Mutating a nanobody against a Streptomyces protease inhibitor

A phenylalanine ends the chain of this target, a subtilase-type protease inhibitor from Streptomyces, placing an aromatic ring beside the terminal carboxylate. The site around it includes a proline-containing loop and several arginines and lysines.

Target sequence: MPTPSRVLSAAVMAAGILATTHPADAATTRVSEVHAPTALVLSVGSGEHAATATVRRAVTLTCGPKPTGTHPAPRAACAELSAVEGRFAALVDESPGVQCTMEWDPVVVSVSGVREGRHVAWSATFDNPCWKNATLADSVLLTF

Starting nanobody: EVQLVESGGGLVQAGGSLRLSCVASGITSWTGLAAWYRQPPGNERDWVATIFKKYLEYADSVKGRFTVSRDNAKNTLYLQMNSLEPEDTATYYCWDANNEIWGQGTLVTVSS

Here is the predicted structure of the unmutated complex.
Amino acid sequence: MPTPSRVLSAAVMAAGILATTHPADAATTRVSEVHAPTALVLSVGSGEHAATATVRRAVTLTCGPKPTGTHPAPRAACAELSAVEGRFAALVDESPGVQCTMEWDPVVVSVSGVREGRHVAWSATFDNPCWKNATLADSVLLTF
Amino acid sequence: EVQLVESGGGLVQAGGSLRLSCVASGITSWTGLAAWYRQPPGNERDWVATIFKKYLEYADSVKGRFTVSRDNAKNTLYLQMNSLEPEDTATYYCWDANNEIWGQGTLVTVSS
Repeated sequence: MPTPSRVLSAAVMAAGILATTHPADAATTRVSEVHAPTALVLSVGSGEHAATATVRRAVTLTCGPKPTGTHPAPRAACAELSAVEGRFAALVDESPGVQCTMEWDPVVVSVSGVREGRHVAWSATFDNPCWKNATLADSVLLTF
Repeated sequence: EVQLVESGGGLVQAGGSLRLSCVASGITSWTGLAAWYRQPPGNERDWVATIFKKYLEYADSVKGRFTVSRDNAKNTLYLQMNSLEPEDTATYYCWDANNEIWGQGTLVTVSS
């Protein structure tokens, strides 16, 4: 029997071009008064893949100039997002100390939108709700 | 089957107080992110307050007047609402993120 993997997939789609190798003498004192937007949709759904899953819940999160949206903890969520610098995979505990069944009832958590002016697309798939909850237990951003 | 049931709503005069309760059944230990939302008549459901681990978070419109708390021994989430205003009139719902369920709601009406 092939082992159903615990598919913890963090998919980063559509990396925008981030290579600012500007020599940066930077005019370090010139601050743009325009805040780069951060506006995300976060969702949870039934299925293996973000593109085909049935979405059960979606929330919005906007992080500037004031955290807002339908996320149930917008201030903490925006702070966590900033602390990990948008690296959503850092919020996934690959080895939670929790016992869950090996039932295949896949759940996908997805994030899409714009972070600091750049496109963001990320998702992770979990074998079942117990594993999703255990794996994301410490993330206020990804618990909604 | 996990269920959430709100109670404690009713009619109250402006300036008054109410305490709402949300009891979870069908679960042995209610942990994780829990939140209160409200839906004013004719409007969308708005976030009110959240408790998750050490985080307590409130919408600006209720901060300083409402307090969310949790009694793990009773699997109960509370919303203490003080200094109520007519704009607080809404159906109040609790949410549990881990089980992805809402309660059925309790109506709060604040009269002038």

All structures are computed, and each mutation's effect on binding is judged by a model's scoring of the interface, with nothing measured. Residues are numbered sequentially along each chain, not by an antibody scheme.

At the start, the binder's CDR3 loop lies against the terminal phenylalanine, target Phe144. Framework and CDR2 residues meet the target's stretch from Thr70 to Ala76.

1. What does A97S do in CDR3? It gives a predicted gain and becomes the best design so far. Binder Ala97 rests against target Thr143 and Phe144, whereas serine keeps the Phe144 contact and hydrogen-bonds to that residue's backbone. Binder Phe52 also picks up target Thr143. The hydroxyl probably helps by giving the chain end a polar partner with little added bulk.

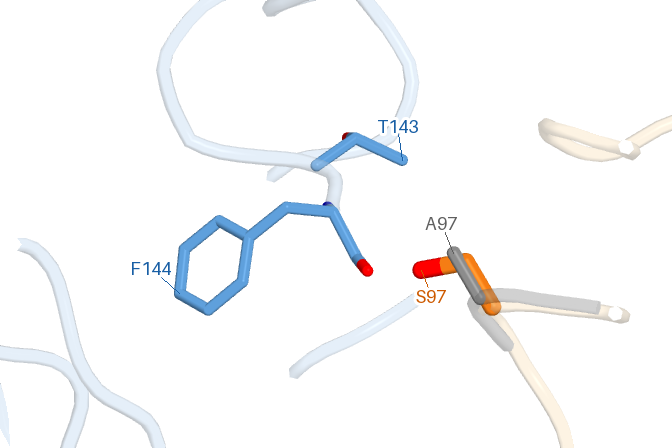
A97S is shown with the old side chain in gray, the new one in orange, and target Thr143 and Phe144 in blue. The close-ups each come from a single predicted structure, whose polar contacts are dashed; the text goes by what most predictions agree on, which may be fewer bonds.

2. How does A34V+N98D fare, in CDR1 and CDR3? The pair is predicted to be harmless but no improvement, and it is not kept. Binder position 34 has no lasting target contact as either residue. Binder Asp98, like Asn98, lies against target Asn133 and bonds to it through its own backbone, which may explain why a similarly shaped side chain serves equally well.

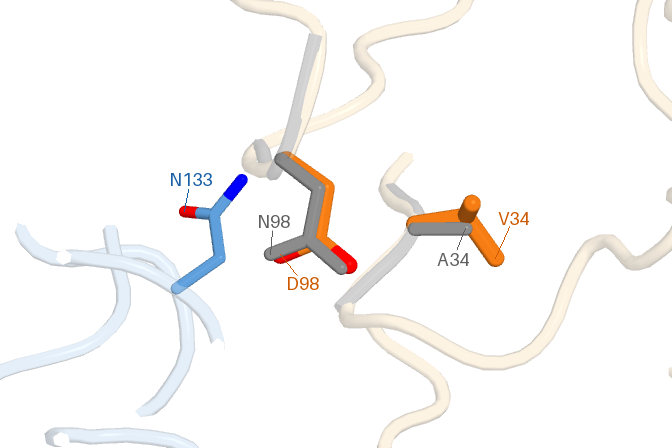
N98D and A34V are shown with target Asn133.

3. What comes of T28N in CDR1? Predicted affinity is about the same, so the best design so far stands. Neither threonine nor asparagine steadily touches the target from here, leaving this polar exchange little to act on.

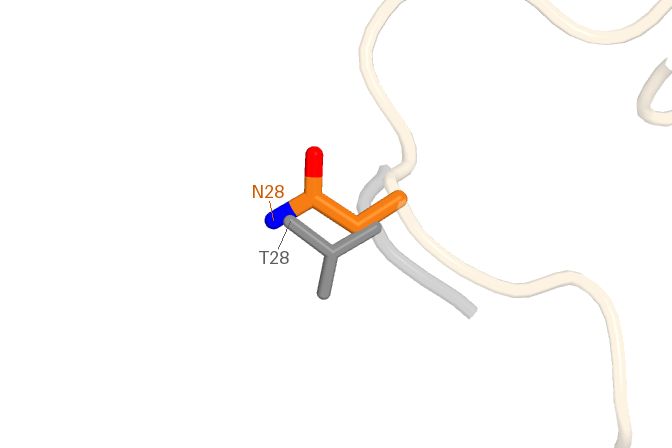
T28N is shown with no target residue near enough to draw.

4. What happens with L33Y+F52W, in CDR1 and CDR2? The mutant is far less likely to bind, by the model. In the best design so far, binder Leu33 touches target Pro72 and Thr143, and binder Phe52 touches target Val140 and Thr143. The mutant cannot be placed reliably, so its contacts are unknown. Two larger side chains may crowd this patch, though neither can be blamed alone.

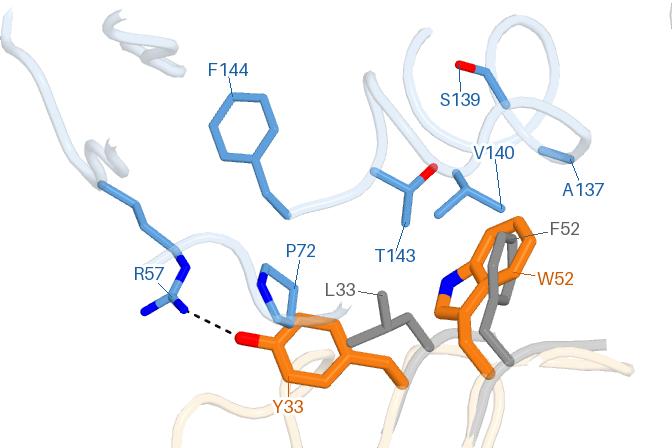
F52W and L33Y are shown among target residues including Pro72, Val140 and Thr143.

5. Where does S29N+S97A, in CDR1 and CDR3, leave the design? It is inferior by the score. Binder position 29 makes no steady contact before or after. The restored Ala97 still touches target Phe144 but cannot make serine's hydrogen bond. That is the likely cause, since it undoes the mutation tested alone in the first mutant.

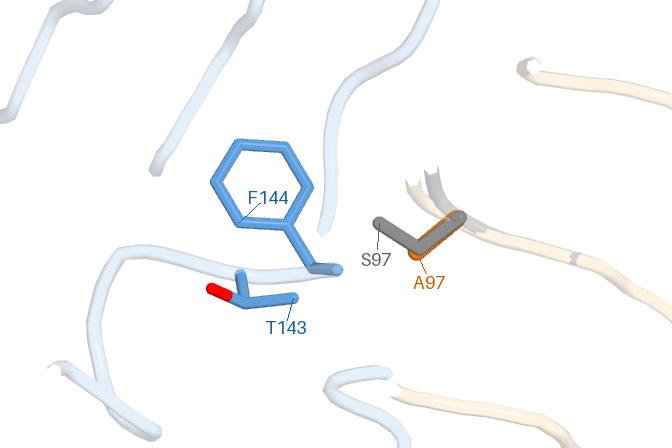
S97A is shown beside target Thr143 and Phe144.

6. What is the effect of N98R+E100A, both in CDR3? The result is a large predicted loss. Binder Arg98 preserves the contacts with target Asn133, but Ala100 gives up the glutamate's salt bridge to target Arg56. Both mutations make the loop more positive near target Arg56 and Lys132, so both could contribute.

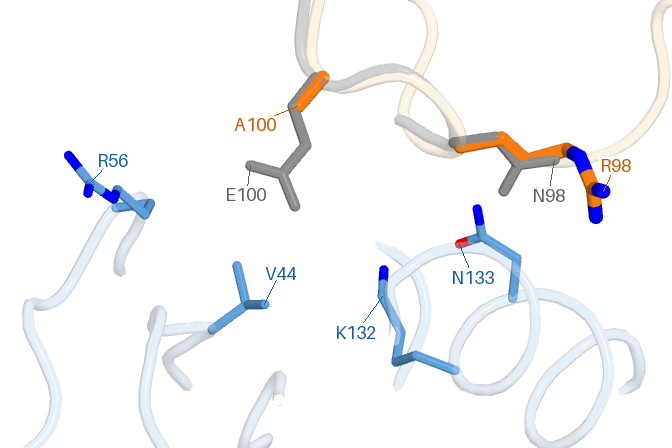
N98R and E100A are shown with target Val44, Arg56, Lys132 and Asn133.

7. How does the model judge L33W+S97H, in CDR1 and CDR3? Predicted affinity is much lower. Binder Leu33 normally sits against target Pro72 and Thr143, with binder Ser97 bonded to the backbone of target Phe144. No dependable arrangement emerges for the mutant. Its rings plausibly need more room than these positions offer.

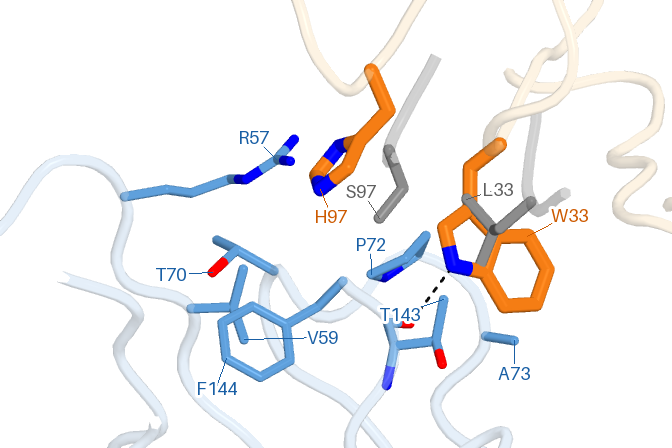
L33W and S97H are shown among target residues including Pro72, Thr143 and Phe144.

8. What follows from W95E+N98T in CDR3? It is predicted to be very harmful. Binder Trp95 lies against target Arg57 and Phe144 and hydrogen-bonds to the latter's backbone, while binder Asn98 meets target Asn133. The mutant's placement is uncertain. Glutamate offers neither a broad ring nor a hydrogen-bond donor, a plausible cause, although the threonine's share is unknown.

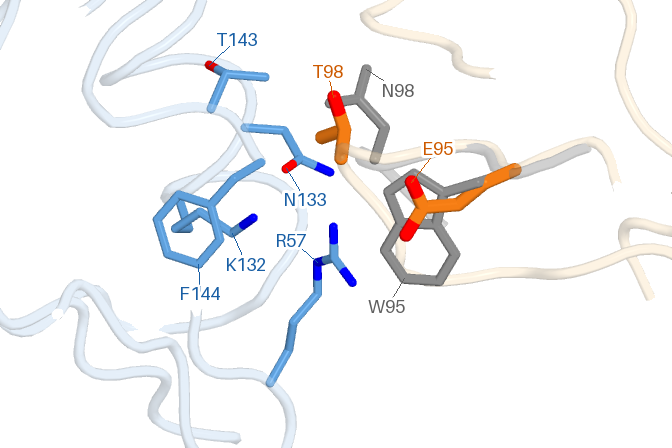
W95E and N98T are laid onto the earlier design's pose, with target Arg57, Lys132, Asn133, Thr143 and Phe144.

9. How does S29R+N98R, in CDR1 and CDR3, compare? By the score, it is far inferior. Binder Arg29 finds no steady partner, Arg98 retains the contacts with target Asn133, and binder Ser97 loses its packing against target Phe144. So small a shift hardly explains the drop. Both mutants carrying N98R fare badly, suggesting that positive charge is unwelcome beside this basic surface, but neither isolates it.

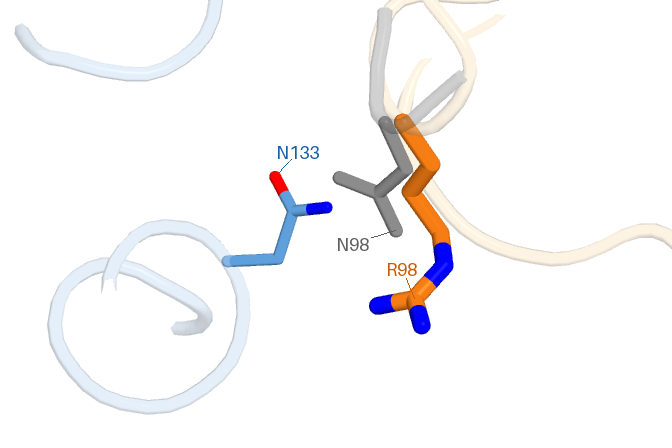
N98R is shown next to target Asn133.

10. What does E57V do in CDR2? It makes the design much less likely to bind, by the model. Binder Glu57 runs along target Ala73, Pro74 and Arg75, hydrogen-bonds to the backbone of Arg75 and Ala76, and forms a salt bridge with Arg75. Valine reaches only Ala73. Short and nonpolar, it apparently surrenders the hold on the start of this target helix and offers little in return.

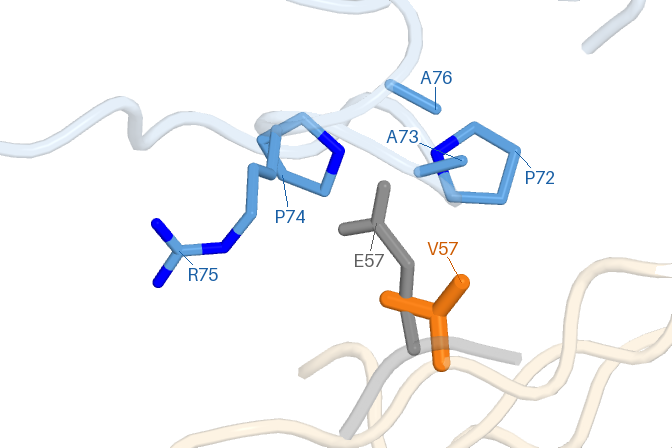
E57V is shown with the target stretch from Pro72 to Ala76.

11. What is the verdict on T50K+S97I, in CDR2 and CDR3? This pair brings a large predicted loss. Binder Thr50 and Ser97 touch target Pro72 and Phe144 respectively, each hydrogen-bonding to its partner's backbone. The model finds no convincing fit for the mutant. Replacing two small hydroxyl-bearing residues with bulkier ones may both break bonds and cause crowding.

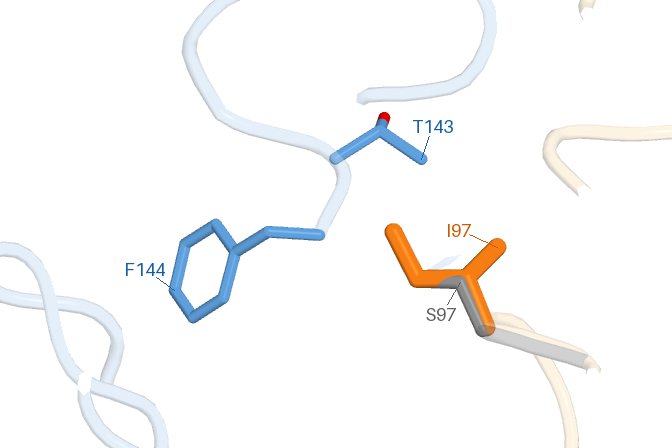
S97I is laid onto the earlier design's pose, with target Thr143 and Phe144.

12. How does E57D+E100A, in CDR2 and CDR3, turn out? Predicted affinity is lower. Binder Asp57 keeps the salt bridge to target Arg75 but, one carbon shorter, loses the backbone hydrogen bonds. Binder Ala100 cannot pair with target Arg56, and binder Phe52 trades target Thr143 for Ser139. Either mutation could account for the decline.

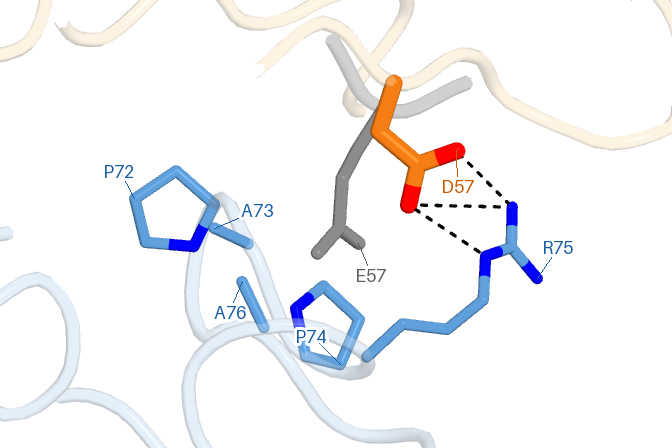
E57D is shown with target Pro72, Ala73, Pro74, Arg75 and Ala76.

13. What about S97P in CDR3? It is predicted to be harmful. Binder Pro97 still touches target Phe144, but the hydrogen bond disappears, as does the contact between binder Phe52 and target Thr143. Proline may also distort the loop, though the missing hydroxyl would explain the alanine result too.

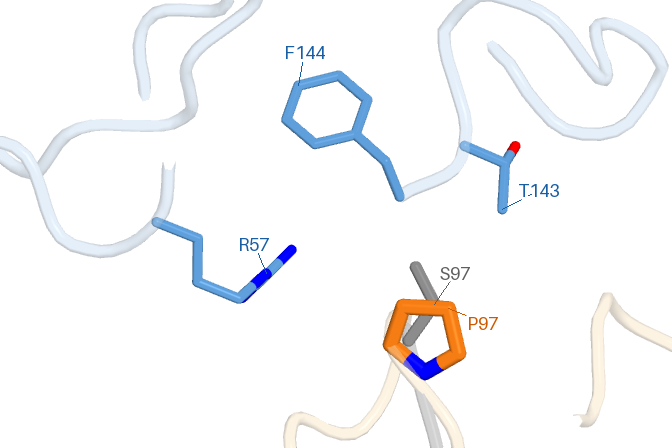
S97P is shown with target Arg57, Thr143 and Phe144.

14. What results from W95Y+E100K in CDR3? The mutant is far inferior by the score. Binder Tyr95 keeps the tryptophan's contacts and adds a hydrogen bond to target Arg57. Binder Lys100 loses the salt bridge to target Arg56 and lies against target Val44 and Arg57, close to the like charge of Lys132. The charge reversal seems the likelier cause, but the tyrosine is not tested alone.

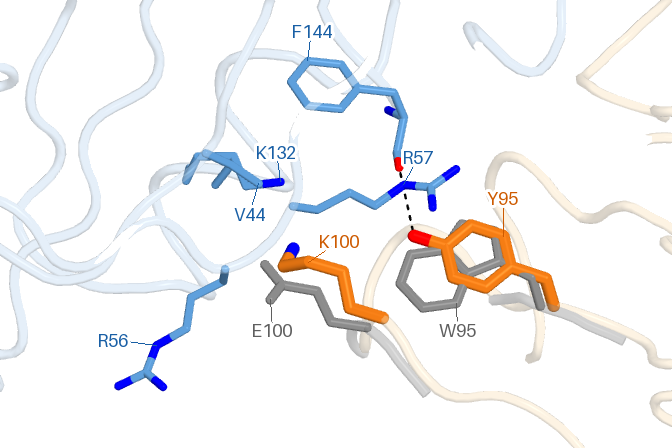
W95Y and E100K are shown with target Val44, Arg56, Arg57, Lys132 and Phe144.

15. What happens with K53N+E57Y, both in CDR2? Predicted affinity is higher, and this becomes the best design so far. Binder Lys53's salt bridge to target Asp138 gives way to a glancing contact between Asn53 and target Ala137. Binder Tyr57 drops the glutamate's polar bonds and rests on target Ala73 and Ala76. Binder Tyr37, Trp47 and Phe52 gain contacts with target Thr70, Ala73 and Ser139 respectively, while binder Tyr55 and Ser97 lose their packing on target Ala76 and Phe144. A broad ring may cover the two alanines as valine cannot, but the contacts only partly explain the gain, and neither mutation can take sole credit.

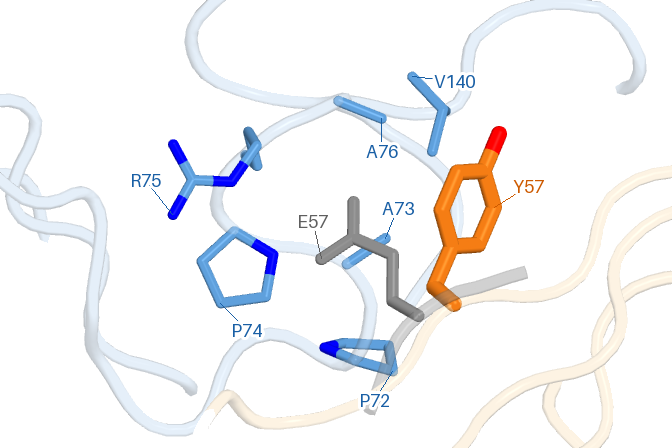
E57Y is shown with target Pro72 through Ala76 and Val140.

16. How does L33V+F52Y fare, in CDR1 and CDR2? It is a large predicted loss and is not kept. Beforehand, binder Leu33 touches target Pro72 and Thr143, and binder Phe52 covers target Ser139, Val140 and Thr143. The mutant has no trustworthy placement. Valine may be too short to span its partners, or the tyrosine hydroxyl may fit poorly.

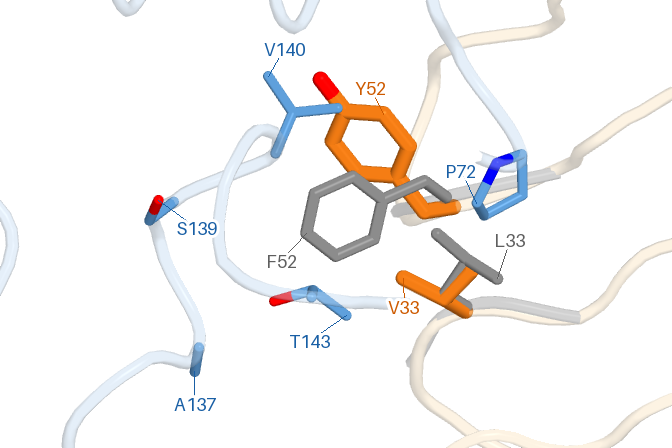
F52Y and L33V are laid onto the earlier design's pose, with target Pro72, Ala137, Ser139, Val140 and Thr143.

The best design overall is A97S+K53N+E57Y. It is far superior to the starting nanobody by the score, and its interface is predicted with confidence.

Final sequence: EVQLVESGGGLVQAGGSLRLSCVASGITSWTGLAAWYRQPPGNERDWVATIFNKYLYYADSVKGRFTVSRDNAKNTLYLQMNSLEPEDTATYYCWDSNNEIWGQGTLVTVSS

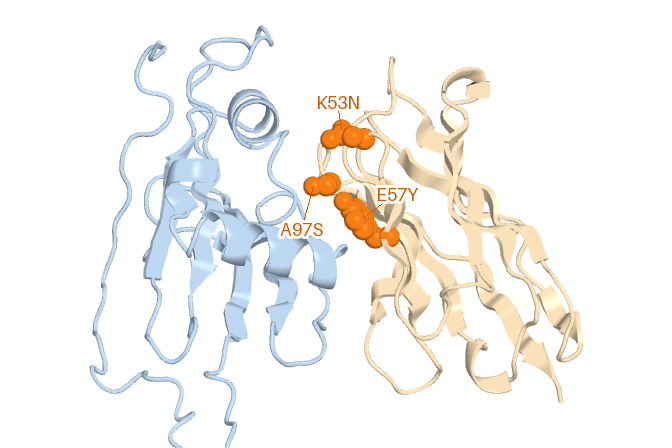
The final complex is shown with the target in pale blue, the binder in pale orange, and the side chains that differ from the start as orange spheres.

The predictions favor a binder that covers both the target's chain end and its Pro72 loop. Near target Phe144, that means binder Trp95 and a small polar residue at 97. Serine outperforms alanine and proline there, although it is not among the final model's steady contacts. Along the loop, binder Tyr37, Trp47 and Thr50 hydrogen-bond to the target backbone. Between these regions, the hydrophobic binder residues Leu33 and Phe52 are best left alone, since every pair of mutations that alters either is predicted to be very harmful.

Around the edge, the favored design sets acids against the target's basic residues: binder Glu100 pairs with Arg56 and Lys132, and binder Asp60 with Lys66 and Arg75. Binder position 98 accepts asparagine or aspartate, and position 57 does best as tyrosine, accompanied by Asn53. The predictions argue against short side chains at 57, extra bulk at 33, 50, 52 or 97, and a more positive CDR3, though most of that evidence comes from paired mutations.